Mutating a minibinder against Cgi121

The target was Cgi121, a regulatory protein from Archaea. The site was a mostly helical surface near its C-terminus, joined by a helix from earlier in the chain, where hydrophobic side chains lay among charged ones.

Target sequence: MIYILEGTIFIDNVESFLDKIKKISKEKNITIQVLDADKLAGKEHIKFAVEKAMNSFKTGTNIANDLAKEIMLYASGTRQISKAIRLGIHKGENNIALVAVGEEADLSAFNEIKPKPVLEYNESKKEAVMEVFNITDEEIEAVGKEKIPELVLERVALVDVIK

Starting minibinder, 75 residues: MEIKPYGSSIKLKEVSPELLALYKEAAKKYFKDEDIDALLKSDNVNSFVGKLPDGDIAIGIIKEDGKHFAERVKL

This is the structural model for those sequences.
């Protein structure tokens, strides 16, 4: 099952927060990935990326050896870890989606995350999303800017056909 | 047929018979025959076509429920 905790968080030290994620992931036997919500195109973007990542492991076609990294690759629309880190967190104030995959997801240990609807796509994300996913003005002219979330889903779907 | 740079969304009602045939052949690998006609006429799918960097064509369909395919083909 897929669980999403979206909200705001101030991150004083990125490595410490990532270490907390690793510790809880191991302790609870769940996969946890954290993504920059300013570069996400809504809940369906994450859901689709997670489903693609889980299927790649099921069929032995996974790009990375770790499901958390695989989720970041598909969510980024890339097969390169070096490009996928653009969806990573940074020091300071973050809008995030904390994504958990497992039988149960007890995320109560992440009480520093203030719940807020930061995941939904809106016009304020347009420039960041277009940059990350290489969405062009030509595409926008063809399908309309309201279709940007669908273009992101296309990028996720195409990870399996890009080599 | 007009194949735009990678990542173009399209509506299947508006495509050439040749491109529609490619979608139908690809869809047979993932969906039952009785479901394919409904799929190809539906407004509830995100259908796309685009030219890949190596010159091949990517085609695909993403339904609102997340069921989908994406395939590389040659014209």

Every structure and every change in binding described here came from computation, not measurement.

In the starting model, the binder met the site mainly through its strands. Tyr6 on strand 1 lay against target Arg155, Leu158 and Ile162, and Ser9 in a nearby loop hydrogen-bonded to target Glu154. The binder's other main contacts came from Asn46 and Phe48 on strand 2, Ile62 on strand 3, and His68, Ala70 and Arg72 on strand 4. Note that each protein had its own Phe48. Each mutation was made in the incumbent, meaning the best design up to that point, and compared with it.

1. The Phe48→Thr variant, modelled in complex with the target, was seemingly a weaker binder than the starting design. The binder's phenyl ring had reached from strand 2 to target Glu154, Ala157 and Leu158, whereas the threonine variant could not be placed reliably. A short, partly polar side chain probably covered too little of that helix face. The starting design remained the incumbent.

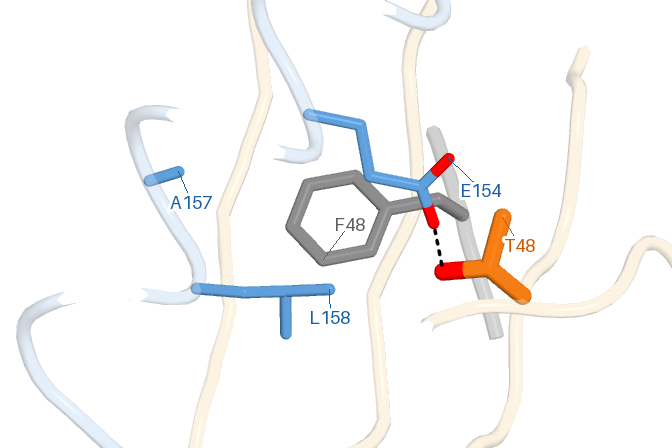
Phe48→Thr, with the old side chain in gray, the new one in orange, and target Glu154, Ala157 and Leu158 in blue. Dashes in these pictures mark polar contacts in a single prediction; only those that persist from model to model count as bonds in the text.

2. The binder with Phe48→Leu was expected to bind less avidly than the incumbent. No dependable complex emerged to show whether leucine took over the ring's contacts with target Glu154, Ala157 and Leu158. Since leucine is also hydrophobic, the loss suggested that the ring's size or flat shape mattered as well. Phenylalanine stayed.

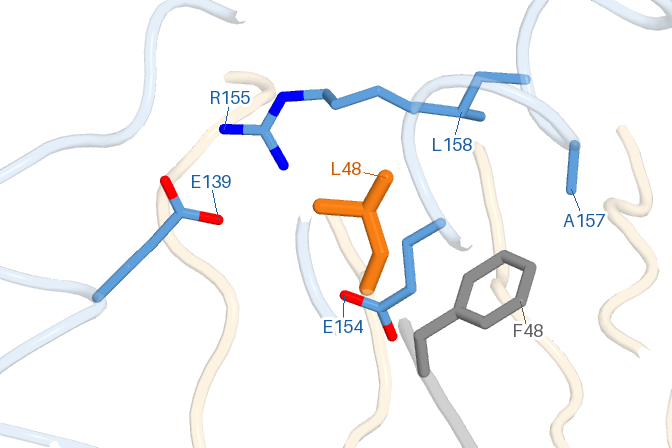
Phe48→Leu beside target Glu139, Glu154, Arg155, Ala157 and Leu158.

3. Arg72→Gln in the binder weakened predicted binding and was dropped. The arginine on strand 4 had hydrogen-bonded to the backbone of target Val161, and the glutamine's contacts were uncertain. Glutamine can also donate a hydrogen bond, but it is shorter and neutral, so it may have struggled to reach and hold the same carbonyl.

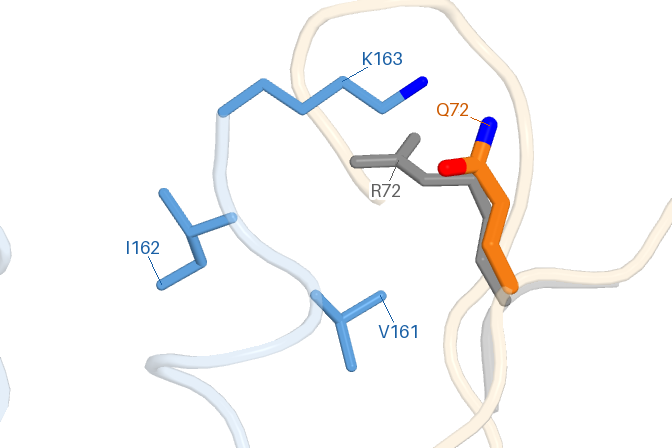
Arg72→Gln near target Val161, Ile162 and Lys163.

4. Against the incumbent, the His68→Tyr variant lost heavily on computed affinity. On strand 4, the histidine had rested against target Phe48 and Lys52 and hydrogen-bonded to that lysine. The variant gave no trustworthy binding geometry and was discarded. Tyrosine is also aromatic and polar, but its hydroxyl sits much farther out than a histidine nitrogen, which plausibly spoiled a close fit.

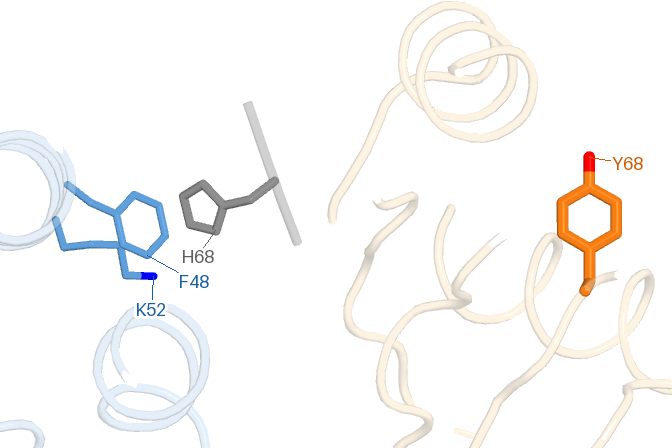
His68→Tyr superimposed on the earlier design's pose, with target Phe48 and Lys52.

5. Modelled with the target, the Ile62→Asp variant appeared to be a much weaker binder. The isoleucine on strand 3 had nestled against target Phe48, Leu153 and Ala157, an entirely nonpolar patch. Where the aspartate would sit was unresolved, but burying a carboxylate there would strip away its water without offering a polar partner. Isoleucine was retained.

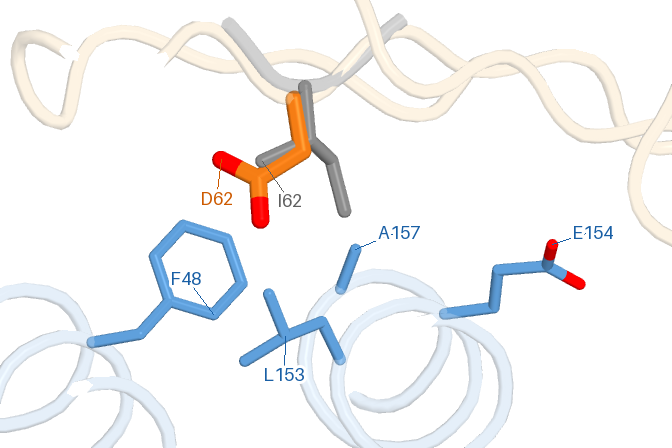
Ile62→Asp laid over the earlier design's pose, with target Phe48, Leu153, Glu154 and Ala157.

6. With Ala58→Val, the binder was predicted to hold the target less tightly than the incumbent did. This strand 3 alanine had only grazed target Leu158 and Val161, and the valine variant had no clear placement. A light contact need not mean spare room, and the branched side chain may have crowded the target or its own neighbours. The mutation was set aside.

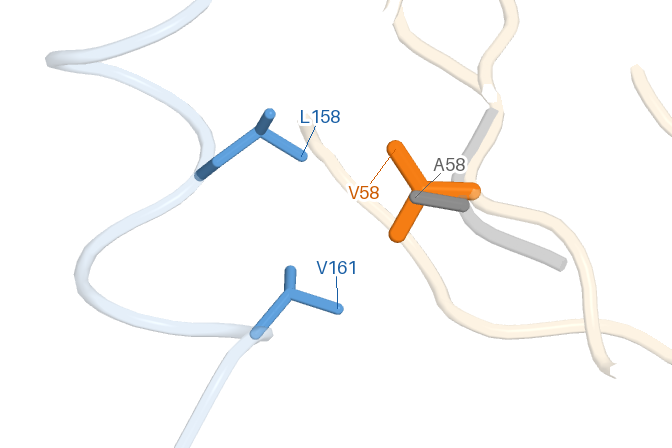
Ala58→Val next to target Leu158 and Val161.

7. Ala70→Met in the binder reduced computed binding and was not kept. The alanine's methyl group on strand 4 had met target Ala157, while the methionine could not be located with confidence. Facing alanines let a strand and a helix approach closely, so a long side chain could have held them apart.

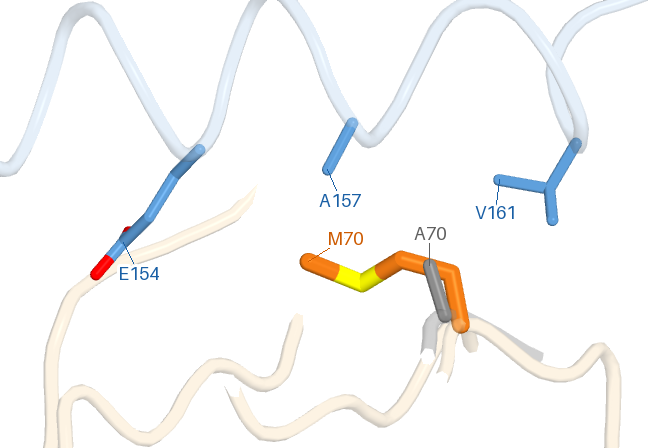
Ala70→Met with target Glu154, Ala157 and Val161.

8. Compared with the incumbent, the Lys4→Pro variant lost on predicted affinity. The lysine on strand 1 had just brushed target Glu138 and Ala142, and the variant's bound arrangement was unclear. Such faint contacts explained little. Proline lacks a backbone NH and may have distorted the strand, and losing a positive charge near a glutamate could also have counted. Lysine stayed.

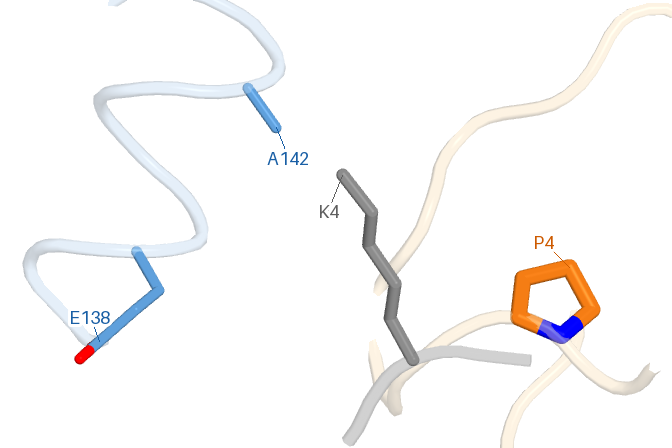
Lys4→Pro near target Glu138 and Ala142.

9. The Phe48→Lys variant looked like a weaker binder when modelled, and was rejected. No reliable contacts replaced those of the ring with target Glu154, Ala157 and Leu158. Lysine could in principle pair with the glutamate, but, like threonine and leucine, it lacked the broad aromatic face that this spot apparently preferred.

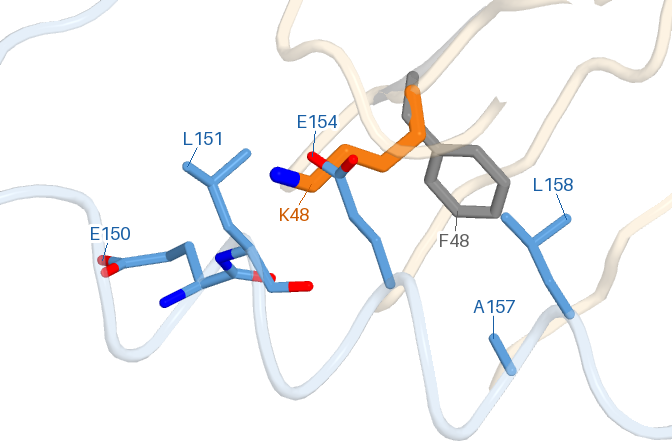
Phe48→Lys overlaid on the earlier design's pose, with target Glu150, Leu151, Glu154, Ala157 and Leu158.

10. The binder carrying Arg72→Met was expected to bind less avidly than the incumbent. Its position on the target was uncertain, but a methionine side chain cannot donate the hydrogen bond that arginine had made to the backbone of target Val161. Together with the glutamine result, this suggested a need for both reach and a strong donor. Arginine was retained.

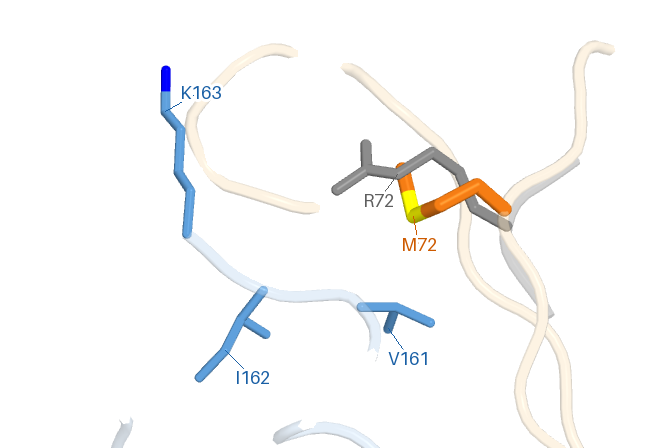
Arg72→Met beside target Val161, Ile162 and Lys163.

11. Ala70→Val in the binder left predicted binding about as it was. Valine kept the contact with target Ala157 and added one with target Val161, while binder Phe48 lost its contact with Ala157. The gain and loss may have cancelled. The position evidently tolerated a compact enlargement better than a long methionine, but the incumbent kept its alanine.

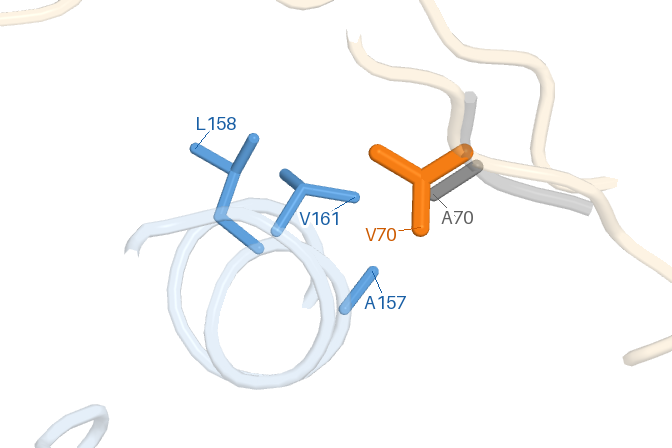
Ala70→Val with target Ala157, Leu158 and Val161.

12. Against the incumbent, the Asn46→Trp variant won on computed affinity. The asparagine on strand 2 had touched target Glu150 and hydrogen-bonded to its backbone. Tryptophan gave up that bond, but spread across target Val143, Lys147, Glu150 and Leu151 and hydrogen-bonded to target Glu154. The indole probably suited this mixed surface because it could cover nonpolar groups, including the carbon stems of charged residues, while offering its NH to a carboxylate. This variant became the incumbent.

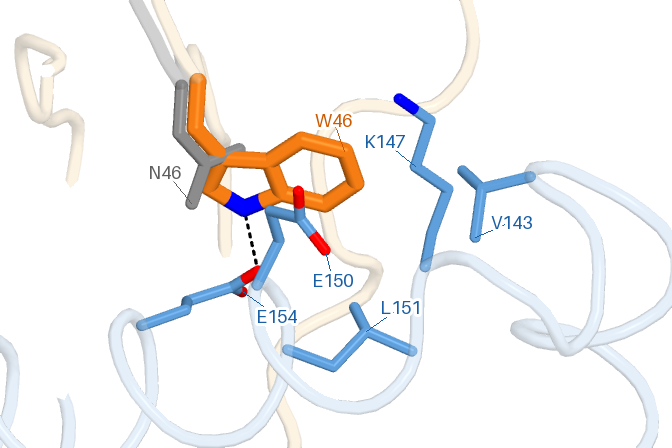
Asn46→Trp among target Val143, Lys147, Glu150, Leu151 and Glu154.

13. The Trp46→Ala variant, modelled with the target, seemed a far weaker binder and had no convincing bound position. A methyl group could neither span target Val143, Lys147, Glu150 and Leu151 nor hydrogen-bond to Glu154 as the indole had. The result supported the idea that tryptophan had become an anchor, and Trp46 stayed.

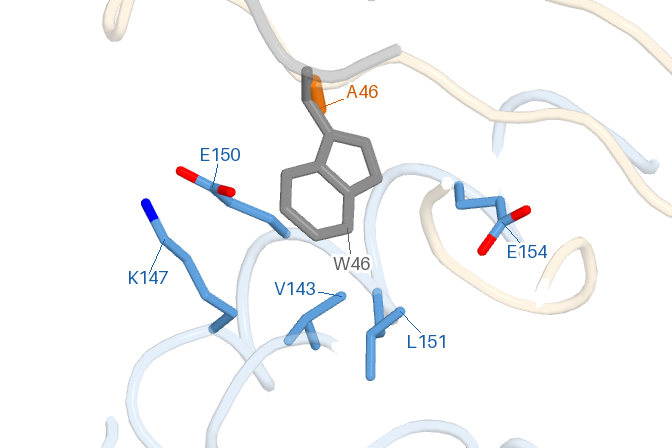
Trp46→Ala with target Val143, Lys147, Glu150, Leu151 and Glu154.

14. The binder with Met1→Glu was predicted to bind more avidly than the incumbent. The methionine in the N-terminal loop had made only glancing contact with target Gln80 and Lys163, and the glutamate made no persistent contact at all. Direct contacts therefore did not explain the gain, although a longer-range charge effect was possible. Glu1 was carried forward alongside Trp46.

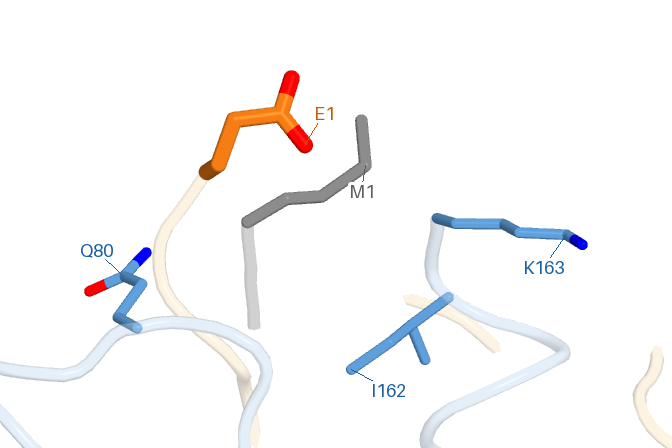
Met1→Glu shown with target Gln80, Ile162 and Lys163.

15. Ile3→Tyr in the binder strengthened computed binding and joined the incumbent. In the same loop, isoleucine had skimmed target Ile162, whereas tyrosine lightly touched target Leu158. Trading one faint contact for another hardly accounted for the improvement, though the larger ring may have been better able to reach the target's helix.

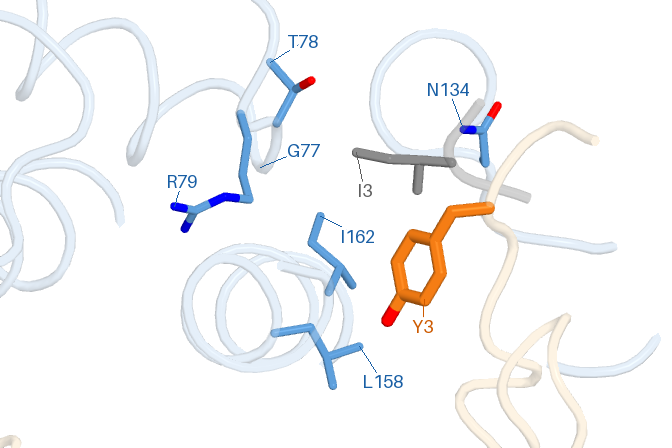
Ile3→Tyr with target residues including Arg79, Asn134, Leu158 and Ile162.

16. Set against the incumbent, the Ser47→Ala variant came out ahead on predicted affinity. Neither residue at this strand 2 position kept steady contact with the target, but binder Ser8 gained a hydrogen bond to target Glu154. The effect was presumably indirect. Side chains alternate faces along a strand, so alanine may have settled the binder's own packing behind Trp46 and Phe48. The mutation was kept.

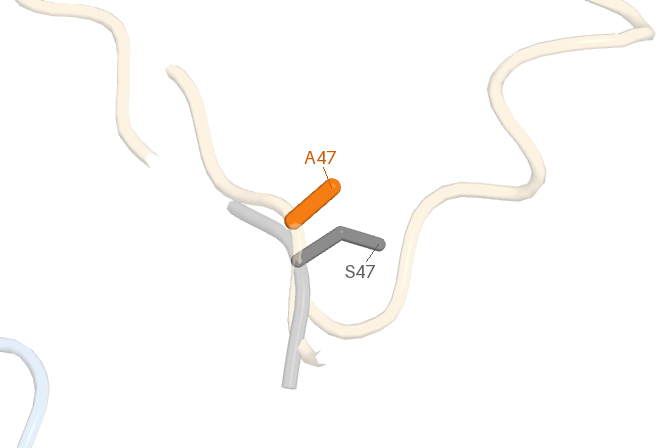
Ser47→Ala in the binder, with no target residue near enough to be drawn.

17. In the modelled complex, the Pro5→Tyr variant appeared to be a much weaker binder. The proline on strand 1 had sat against target Glu139, while tyrosine made only marginal contact with target Glu139 and Glu154. Proline's compact ring and restricted backbone may have held this segment in a shape that fitted the target. Proline stayed.

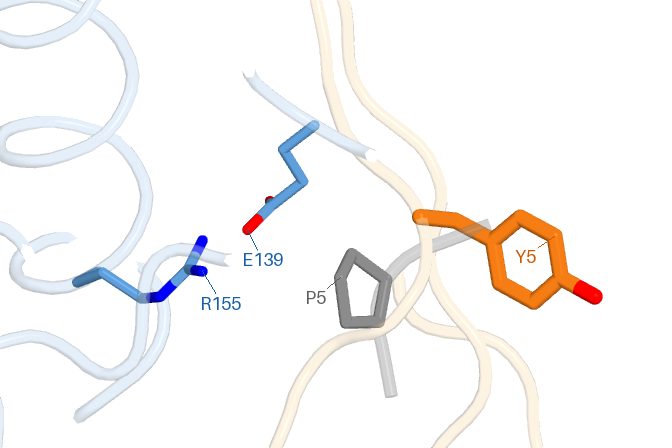
Pro5→Tyr near target Glu139 and Arg155.

18. The binder with Phe48→Leu, this time made in the updated incumbent, was expected to bind far less avidly. The ring had been lying on target Glu154 and Leu158, and the leucine variant again could not be positioned reliably. The mutations accepted since trial 2 had apparently not made the aromatic ring dispensable, and it was retained.

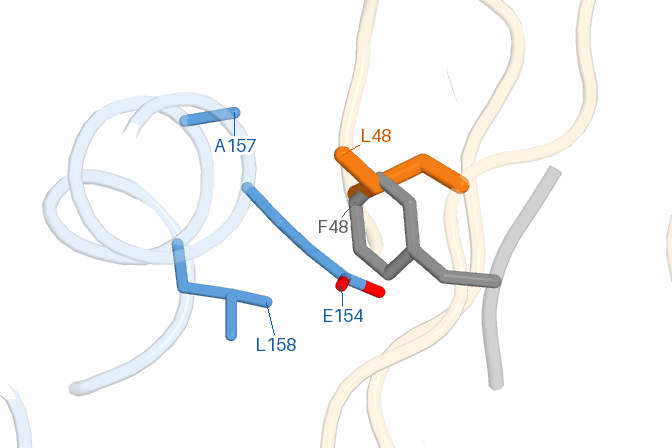
Phe48→Leu beside target Glu154, Ala157 and Leu158.

19. Ile62→Ala in the binder sharply weakened predicted binding and was rejected. Alanine still contacted target Phe48 and Leu153, as isoleucine had. Elsewhere, binder Tyr3 gained a hydrogen bond to target Glu154 as binder Ser8 lost its own, and binder Phe48 regained contact with target Ala157. These exchanges did not explain so large a drop. Most likely, alanine touched the same nonpolar patch while filling much less of it.

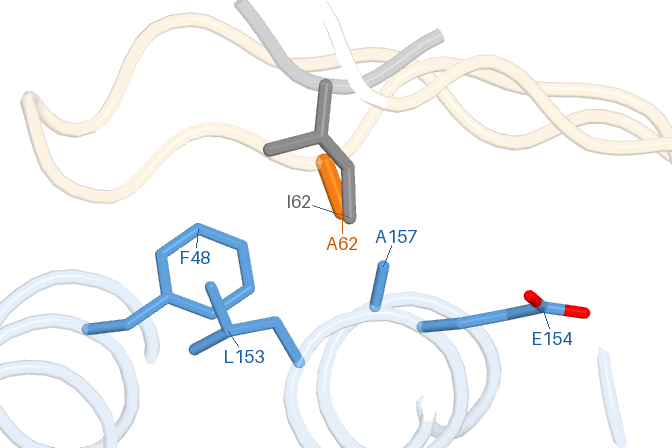
Ile62→Ala with target Phe48, Leu153, Glu154 and Ala157.

The best design overall was the one from trial 16, carrying Met1→Glu/Ile3→Tyr/Asn46→Trp/Ser47→Ala. It was predicted to bind far better than the starting design, and its interface was modelled with confidence.

Final sequence: EEYKPYGSSIKLKEVSPELLALYKEAAKKYFKDEDIDALLKSDNVWAFVGKLPDGDIAIGIIKEDGKHFAERVKL

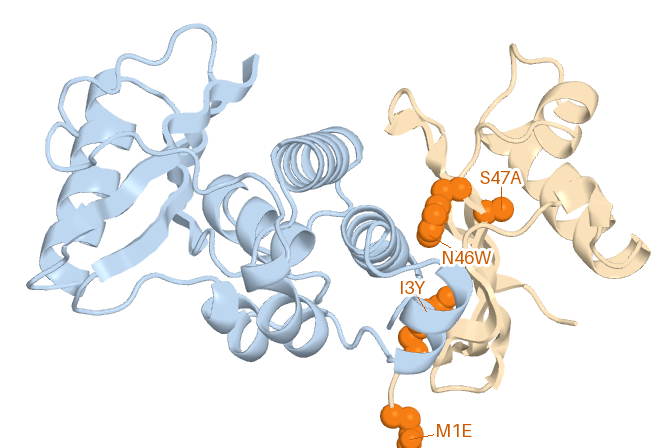
The whole final complex, with the target in pale blue, the binder in pale orange, and side chains that differ from the start as orange spheres.

Taken together, the predictions favored large hydrophobic side chains laid across the target's helices. Binder position 46 did best with tryptophan, which covered the patch around target Val143 and Leu151 and hydrogen-bonded to Glu154. Position 48 preferred phenylalanine over target Glu154 and Leu158, and position 62 preferred the nonpolar bulk of isoleucine against target Phe48 and Leu153. On strand 4, the favored residues were histidine at 68 for target Phe48 and Lys52, a compact alanine or valine at 70 opposite target Ala157, and arginine at 72 for the backbone of target Val161.

Around that core, the models favored binder Pro5 against target Glu139 and binder Tyr3, which in the final complex rested on target Arg155 and Leu158. Binder Ser8 bonded to target Glu154 and binder Leu52 met target Val161 and Ile162, though neither was mutated. The binder's Glu1 and Ala47 helped without steady contacts of their own.

The predictions argued against shrinking the binder's residues at 46, 48 or 62, putting lysine at 48 or aspartate at 62, and giving up the arginine at 72. They also disfavored proline at 4, tyrosine at 5 or 68, valine at 58 and methionine at 70. Extra bulk was most clearly useful where the target had a matching surface left to cover, as it did opposite position 46.